# A minibinder for a bacterial resolvase HTH domain-containing protein

A long, positively charged arginine stood at one end of an otherwise largely hydrophobic site on the target, a resolvase HTH domain-containing protein from bacteria. All structures and binding effects described here were computed, and none was observed in an experiment.

Target sequence: MTPQEAKTILDFLADGVNPETGEVLSGQNLYNQPRIIRALFLASSALEVRTRKEMKKKGLPANAGKPWSEEEDNRLLAAYDGGLPIPELAEAHGRTRSAISSRLVKFGRLEEDAAVSRRA

Starting design: SEEDRQAFKNLIEPAIVLAEIYREEKAEGNERAARTFRRIAEVFASILSDLVRSIGEGEKELNYLLSLIN

That arginine was the target's Arg50, which formed salt bridges with Glu24 and Glu25 of the 70-residue binder. The binder's first helix lay along the target's N-terminal region and reached the loop holding Pro19, while its second followed the target helix that runs from Arg35 past Arg50. Each mutant was made from, and compared with, the best design so far, called the working design.

## N10K

N10K was predicted to be harmless but no improvement, and was not kept. The binder's Asn10, in the first helix, had rested against the target's Leu13 and Pro19 and hydrogen-bonded to Tyr31. Lysine kept the packing, presumably through its hydrocarbon stem, but lost the hydrogen bond, which therefore seemed dispensable.

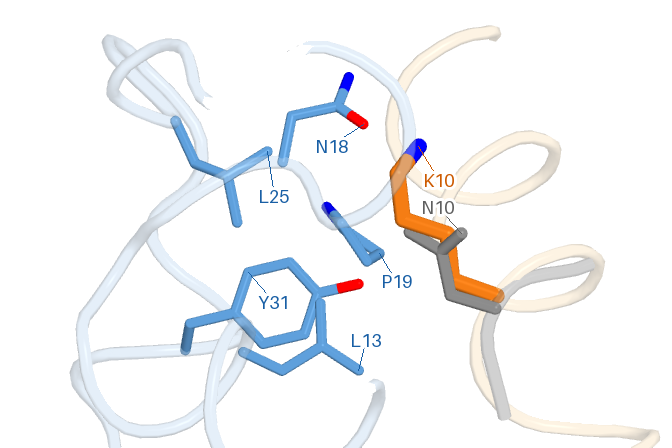
N10K beside the target's Leu13, Pro19 and Tyr31, with the old side chain gray, the new one orange and target residues blue. Each close-up shows one of several predicted models, with close polar atoms joined by dashes; the text follows the consensus of the predictions, so the two can differ.

## F44I

F44I was predicted to impair binding. Phe44, in the binder's second helix, had filled a hydrophobic patch made of the target's Leu10, Ala39, Leu40 and Ala43. With isoleucine, the model found no reliable placement for the binder. A shorter, branched side chain probably could not cover the surface that the ring had reached.

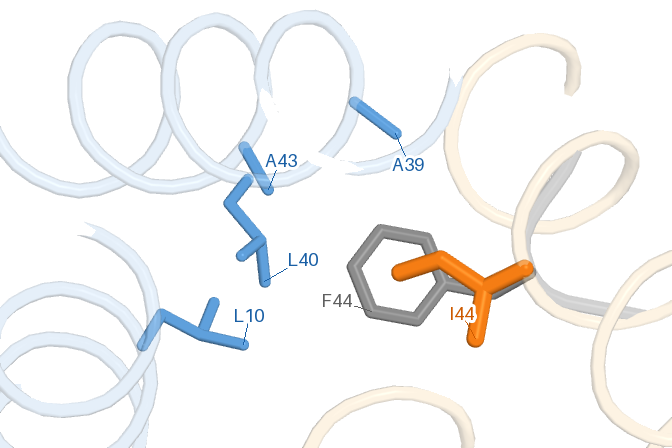
F44I laid onto the earlier pose, among the target's Leu10, Ala39, Leu40 and Ala43.

## A7R + F37M

The A7R + F37M mutant was much less likely to bind, by the model, and its position on the target was uncertain. The binder's Ala7 had only grazed the target's Leu30 and Tyr31, while Phe37 had lain against Ala46 and Arg50. A charge beside hydrophobic residues or the loss of an aromatic ring could each have been responsible.

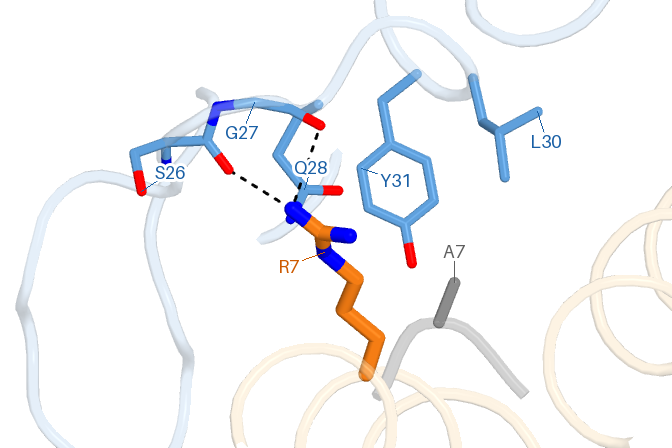
A7R near the target's Gly27, Leu30 and Tyr31.

## I47W

I47W was predicted to be harmful. The binder's Ile47, in the second helix, had made a compact hydrophobic contact with the target's Ile36, and the mutant could not be docked with confidence. Tryptophan is also hydrophobic, so its bulk and rigid shape were the likelier problem.

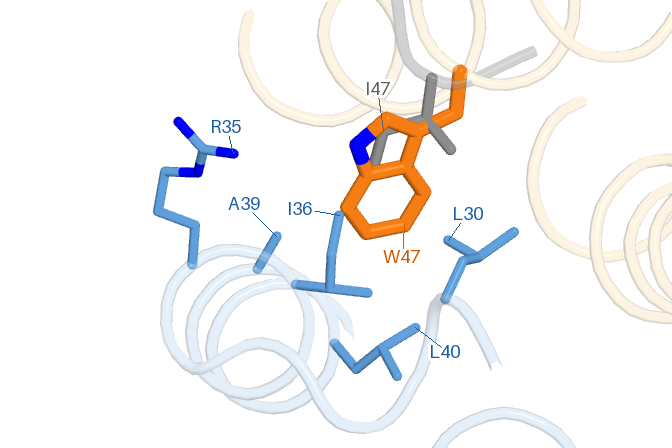
I47W beside the target's Arg35, Ile36 and Ala39.

## E28A + F44A

Together, E28A + F44A were predicted to impair binding severely, leaving no dependable pose. The first change removed the binder's salt bridge to the target's Lys57, and the second stripped the ring from the patch around Leu10 and Ala43. Losing Phe44 was a plausible cause given F44I, though the salt bridge may also have mattered.

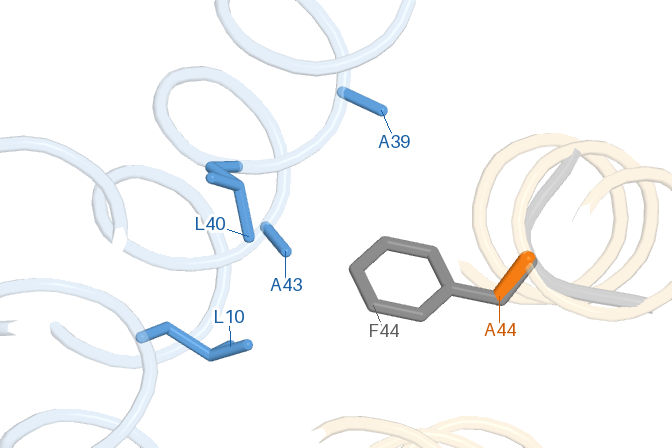
F44A laid onto the earlier pose, facing the target's Leu10, Ala39, Leu40 and Ala43.

## Q6R + E24K

Q6R + E24K was about as likely to bind as the working design, by the model, and was not kept. The binder's Gln6 had brushed the target's Tyr31, whereas arginine found no stable partner. Glu24 had paired with the target's Arg50, close to the like-charged Glu54, but Lys24 lay against Leu30. The binder had adopted a different pose, so this said little about whether the original one tolerated lysine.

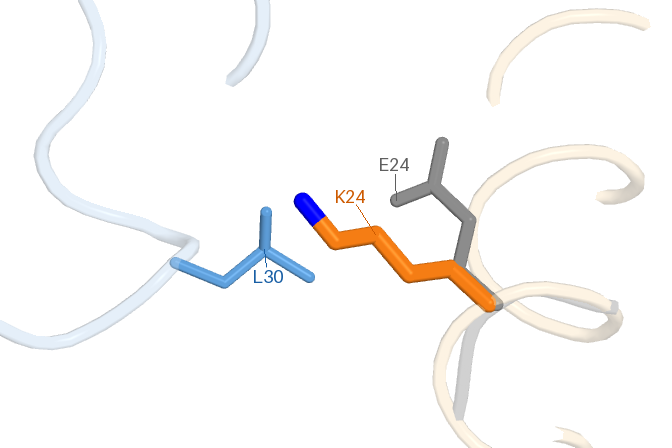
E24K by the target's Leu30, with the old binder laid onto the new pose.

## R5K + K60E

R5K + K60E was predicted to be harmless, with no gain, and the starting sequence remained the working design. Neither binder position, in the first and third helices respectively, held a lasting contact with the target before or after. That probably explained why even a charge reversal passed unnoticed.

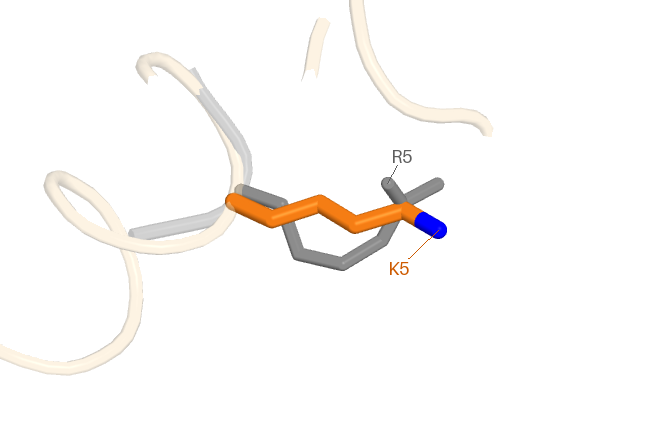
R5K, with no target residue close enough to be drawn.

## I21Q + S46V

The model predicted I21Q + S46V to be harmful and gave no trustworthy pose. The binder's Ile21 had sat between the target's Pro3 and Arg50, and Ser46 had hydrogen-bonded to Arg35. The mutant made a hydrophobic contact polar and removed a hydroxyl from a polar one, and either mismatch could have been costly.

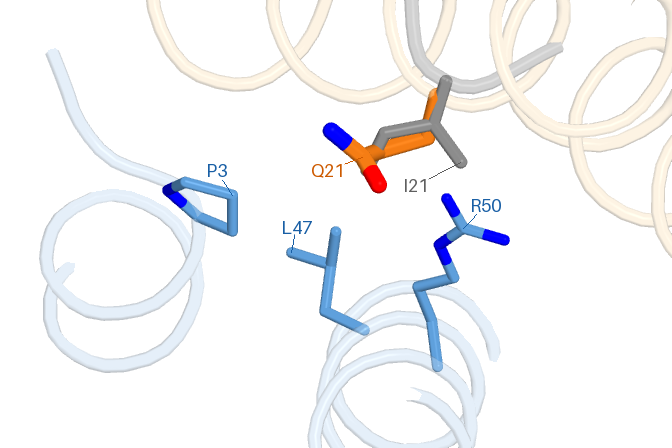
I21Q among the target's Pro3, Leu47 and Arg50.

## A7L + E31I

A7L + E31I was predicted to improve binding and became the working design. Where the binder's Ala7 had hardly reached the target's Leu30 and Tyr31, leucine packed against both, although the binder's Leu11 and Leu51 lost their contacts with that pair. Position 31 of the binder stayed off the interface. Better filling by Leu7 was the natural explanation, but it was not tested alone.

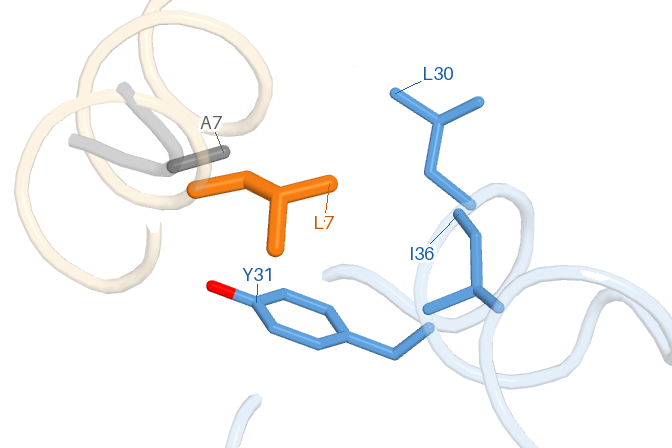
A7L beside the target's Leu30, Tyr31 and Ile36.

## E25R

On its own, E25R was predicted to be very harmful. The binder's Glu25, late in the first helix, had formed a salt bridge with the target's Arg50. Arginine would replace that attraction with repulsion, which probably explained why the model could no longer place the binder reliably.

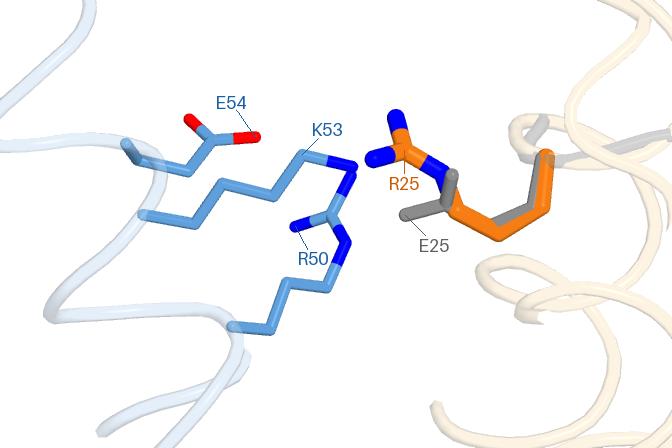
E25R laid onto the earlier pose, near the target's Arg50, Lys53 and Glu54.

## E28V + F44L

With E28V + F44L, the binder was far less likely to bind, by the model, and had no settled pose. Its Glu28 had by then only skimmed the target's Lys57, while Phe44 still packed against Leu10, Ala39 and Ala43. Suspicion fell mainly on the lost ring, as leucine offers less surface, though the paired changes could not be separated.

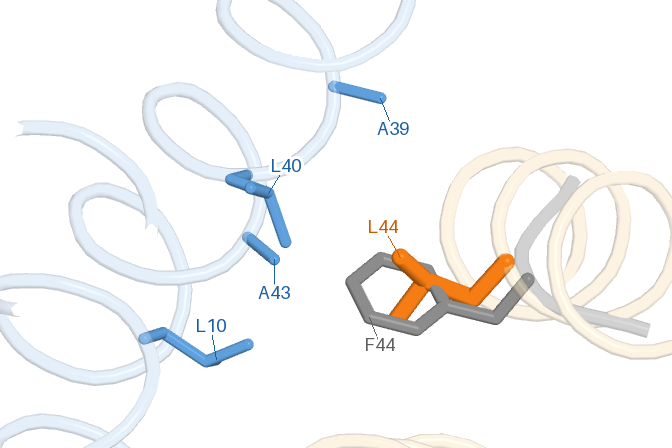
F44L facing the target's Leu10, Ala39, Leu40 and Ala43.

## N10T + E25N

N10T + E25N was predicted to impair binding sharply, and no convincing complex emerged. Threonine shortened the binder side chain that had touched the target's Leu13 and Pro19, and asparagine removed the charge that had paired with Arg50. The result agreed with a need for an acidic residue at position 25, but threonine may have contributed.

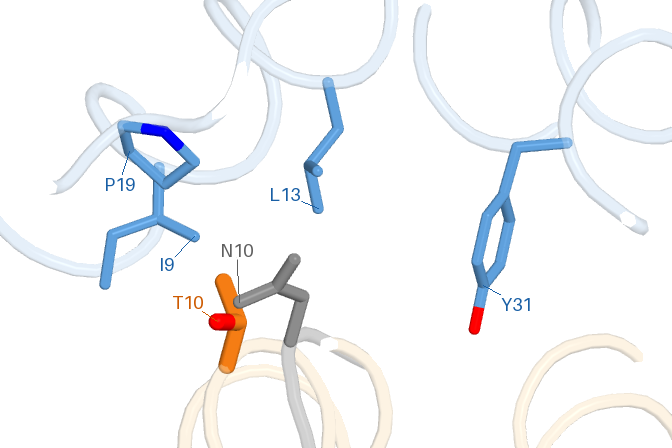
N10T near the target's Leu13, Pro19 and Tyr31.

## Q6P + P14G

Q6P + P14G was predicted to be strongly harmful, with the binding mode left unresolved. The binder's Gln6 had been in only glancing contact with the target's Asn18 and Tyr31, but Pro14 had nestled among Met1, Ala6, Ile9 and Leu10. Glycine would leave that space empty, and both a new proline and a glycine could have unsettled the first helix.

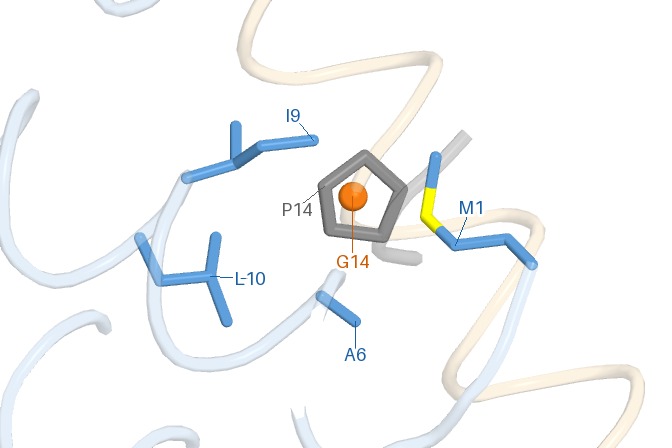
P14G among the target's Met1, Ala6, Ile9 and Leu10.

## E3D + P14S

By the model, the E3D + P14S mutant was much less likely to bind. The binder's Glu3 had just reached the target's Gly27, and aspartate lay against Gln28 instead. Ser14 retained the contact with the target's Leu10 but lost Met1, Ala6 and Ile9. This suggested that proline's nonpolar ring mattered as a packing surface, although E3D came with the change.

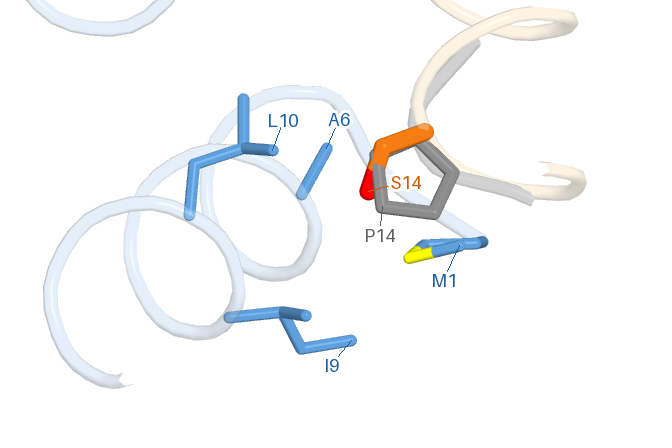
P14S beside the target's Met1, Ala6, Ile9 and Leu10.

## N10F

N10F was predicted to improve binding greatly and was carried into the working design. The binder's Asn10 had packed against the target's Leu13 and Pro19, and phenylalanine extended that contact to Asn18 and Glu20. The binder's Lys9 also gained a salt bridge with Glu20. A broad, flat ring apparently covered this loop better than asparagine or the flexible lysine had.

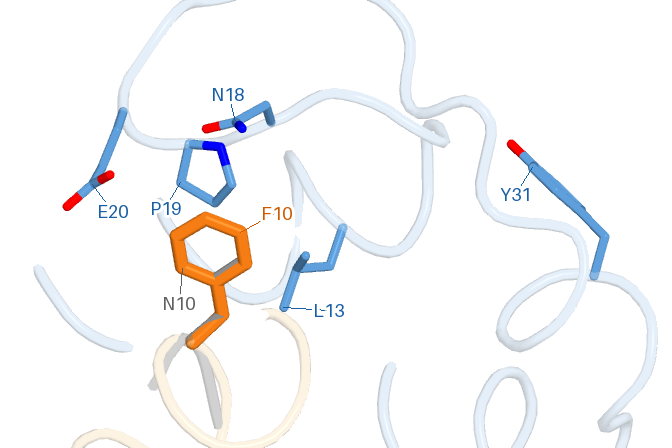
N10F against the target's Leu13, Asn18, Pro19 and Glu20.

## D4I + E13K

The pair D4I + E13K was predicted to be helpful, and both changes joined the working design. The binder's Asp4 had made no lasting contact, whereas isoleucine lightly touched the target's Leu30. Lys13 lay against the target's Met1, as glutamate had. Elsewhere, the binder's Glu3 gained a hydrogen bond to the Gly27 backbone and Ile47 gained packing against Arg35. These small shifts did not show which change was responsible.

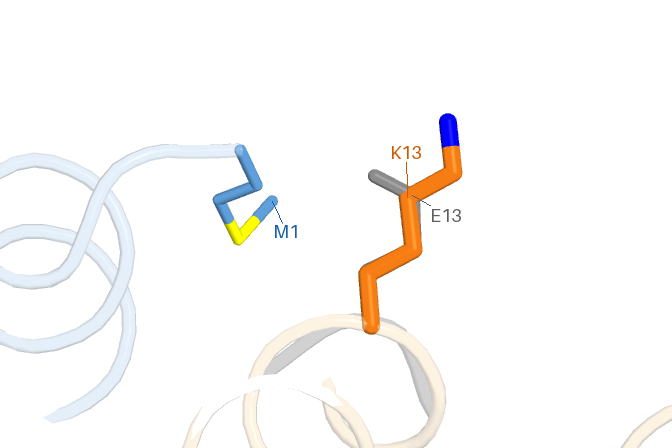
E13K next to the target's Met1.

## L7R + I47Q

L7R + I47Q was predicted to impair binding. The binder's Arg7 kept leucine's contacts with the target's Leu30 and Tyr31, adding Asn29 and a backbone hydrogen bond to Tyr31. Gln47 still touched the target's Ile36 but no longer Arg35, which also lost its salt bridge with the binder's Asp50. Despite some new packing by Val43 and Phe44 of the binder, polar groups probably suited these hydrophobic surfaces less well.

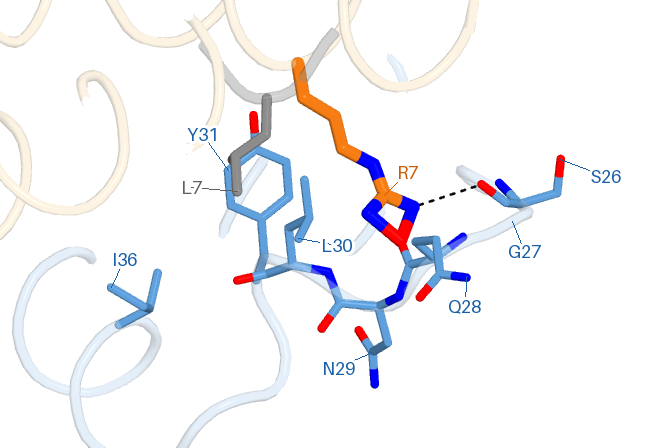
L7R beside the target's Asn29, Leu30 and Tyr31.

## F10A + V43I

F10A + V43I was less likely to bind than the working design, by the model. The binder's Ala10 reached only the target's Leu13, giving up Asn18, Pro19 and Glu20, and the Lys9 salt bridge and Glu3 hydrogen bond disappeared. Val43 had packed against the target's Ala39, while isoleucine merely grazed Ala39 and Leu42. The lost ring was the likelier cause, in keeping with N10F.

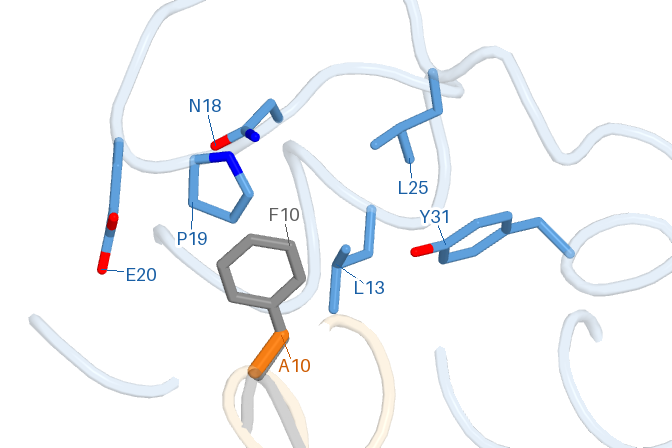
F10A near the target's Leu13, Asn18, Pro19 and Glu20.

## The final design

The best design overall carried D4I + A7L + N10F + E13K + E31I. It had a confidently modelled interface and was predicted to be far more likely to bind than the starting design.

Final sequence: SEEIRQLFKFLIKPAIVLAEIYREEKAEGNIRAARTFRRIAEVFASILSDLVRSIGEGEKELNYLLSLIN

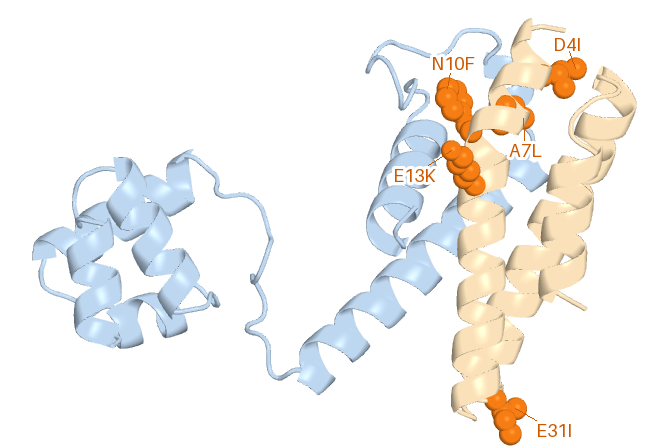
The whole final complex, with the target pale blue, the binder pale orange and side chains that differ from the start as orange spheres.

## What this target wanted from a binder

The predictions favored a hydrophobic interface with aromatic rings at binder positions 10 and 44. Phe10 covered the target's Leu13 and the Asn18 to Glu20 loop, and Phe44 filled the patch at Leu10, Ala39 and Ala43. Both positions had support from single changes.

Around them, the favored binder had compact nonpolar side chains: Leu7 against the target's Leu30 and Tyr31, Pro14 against its N-terminal residues, Ile21 at Pro3 and Ile47 at Ile36. Phe37 added a ring beside the target's Ala46 and Arg50. Support for these came mostly from paired changes and was less certain.

At the edges, the predictions favored complementary charge, above all the binder's Glu25 opposite the target's Arg50. The binder's Lys9 and Asp50 also paired with the target's Glu20 and Arg35, respectively, though neither was changed. By the model, the things to avoid were a positive charge at position 25, smaller replacements for the rings at 10 and 44, tryptophan at 47, and probably polar residues at the hydrophobic contacts.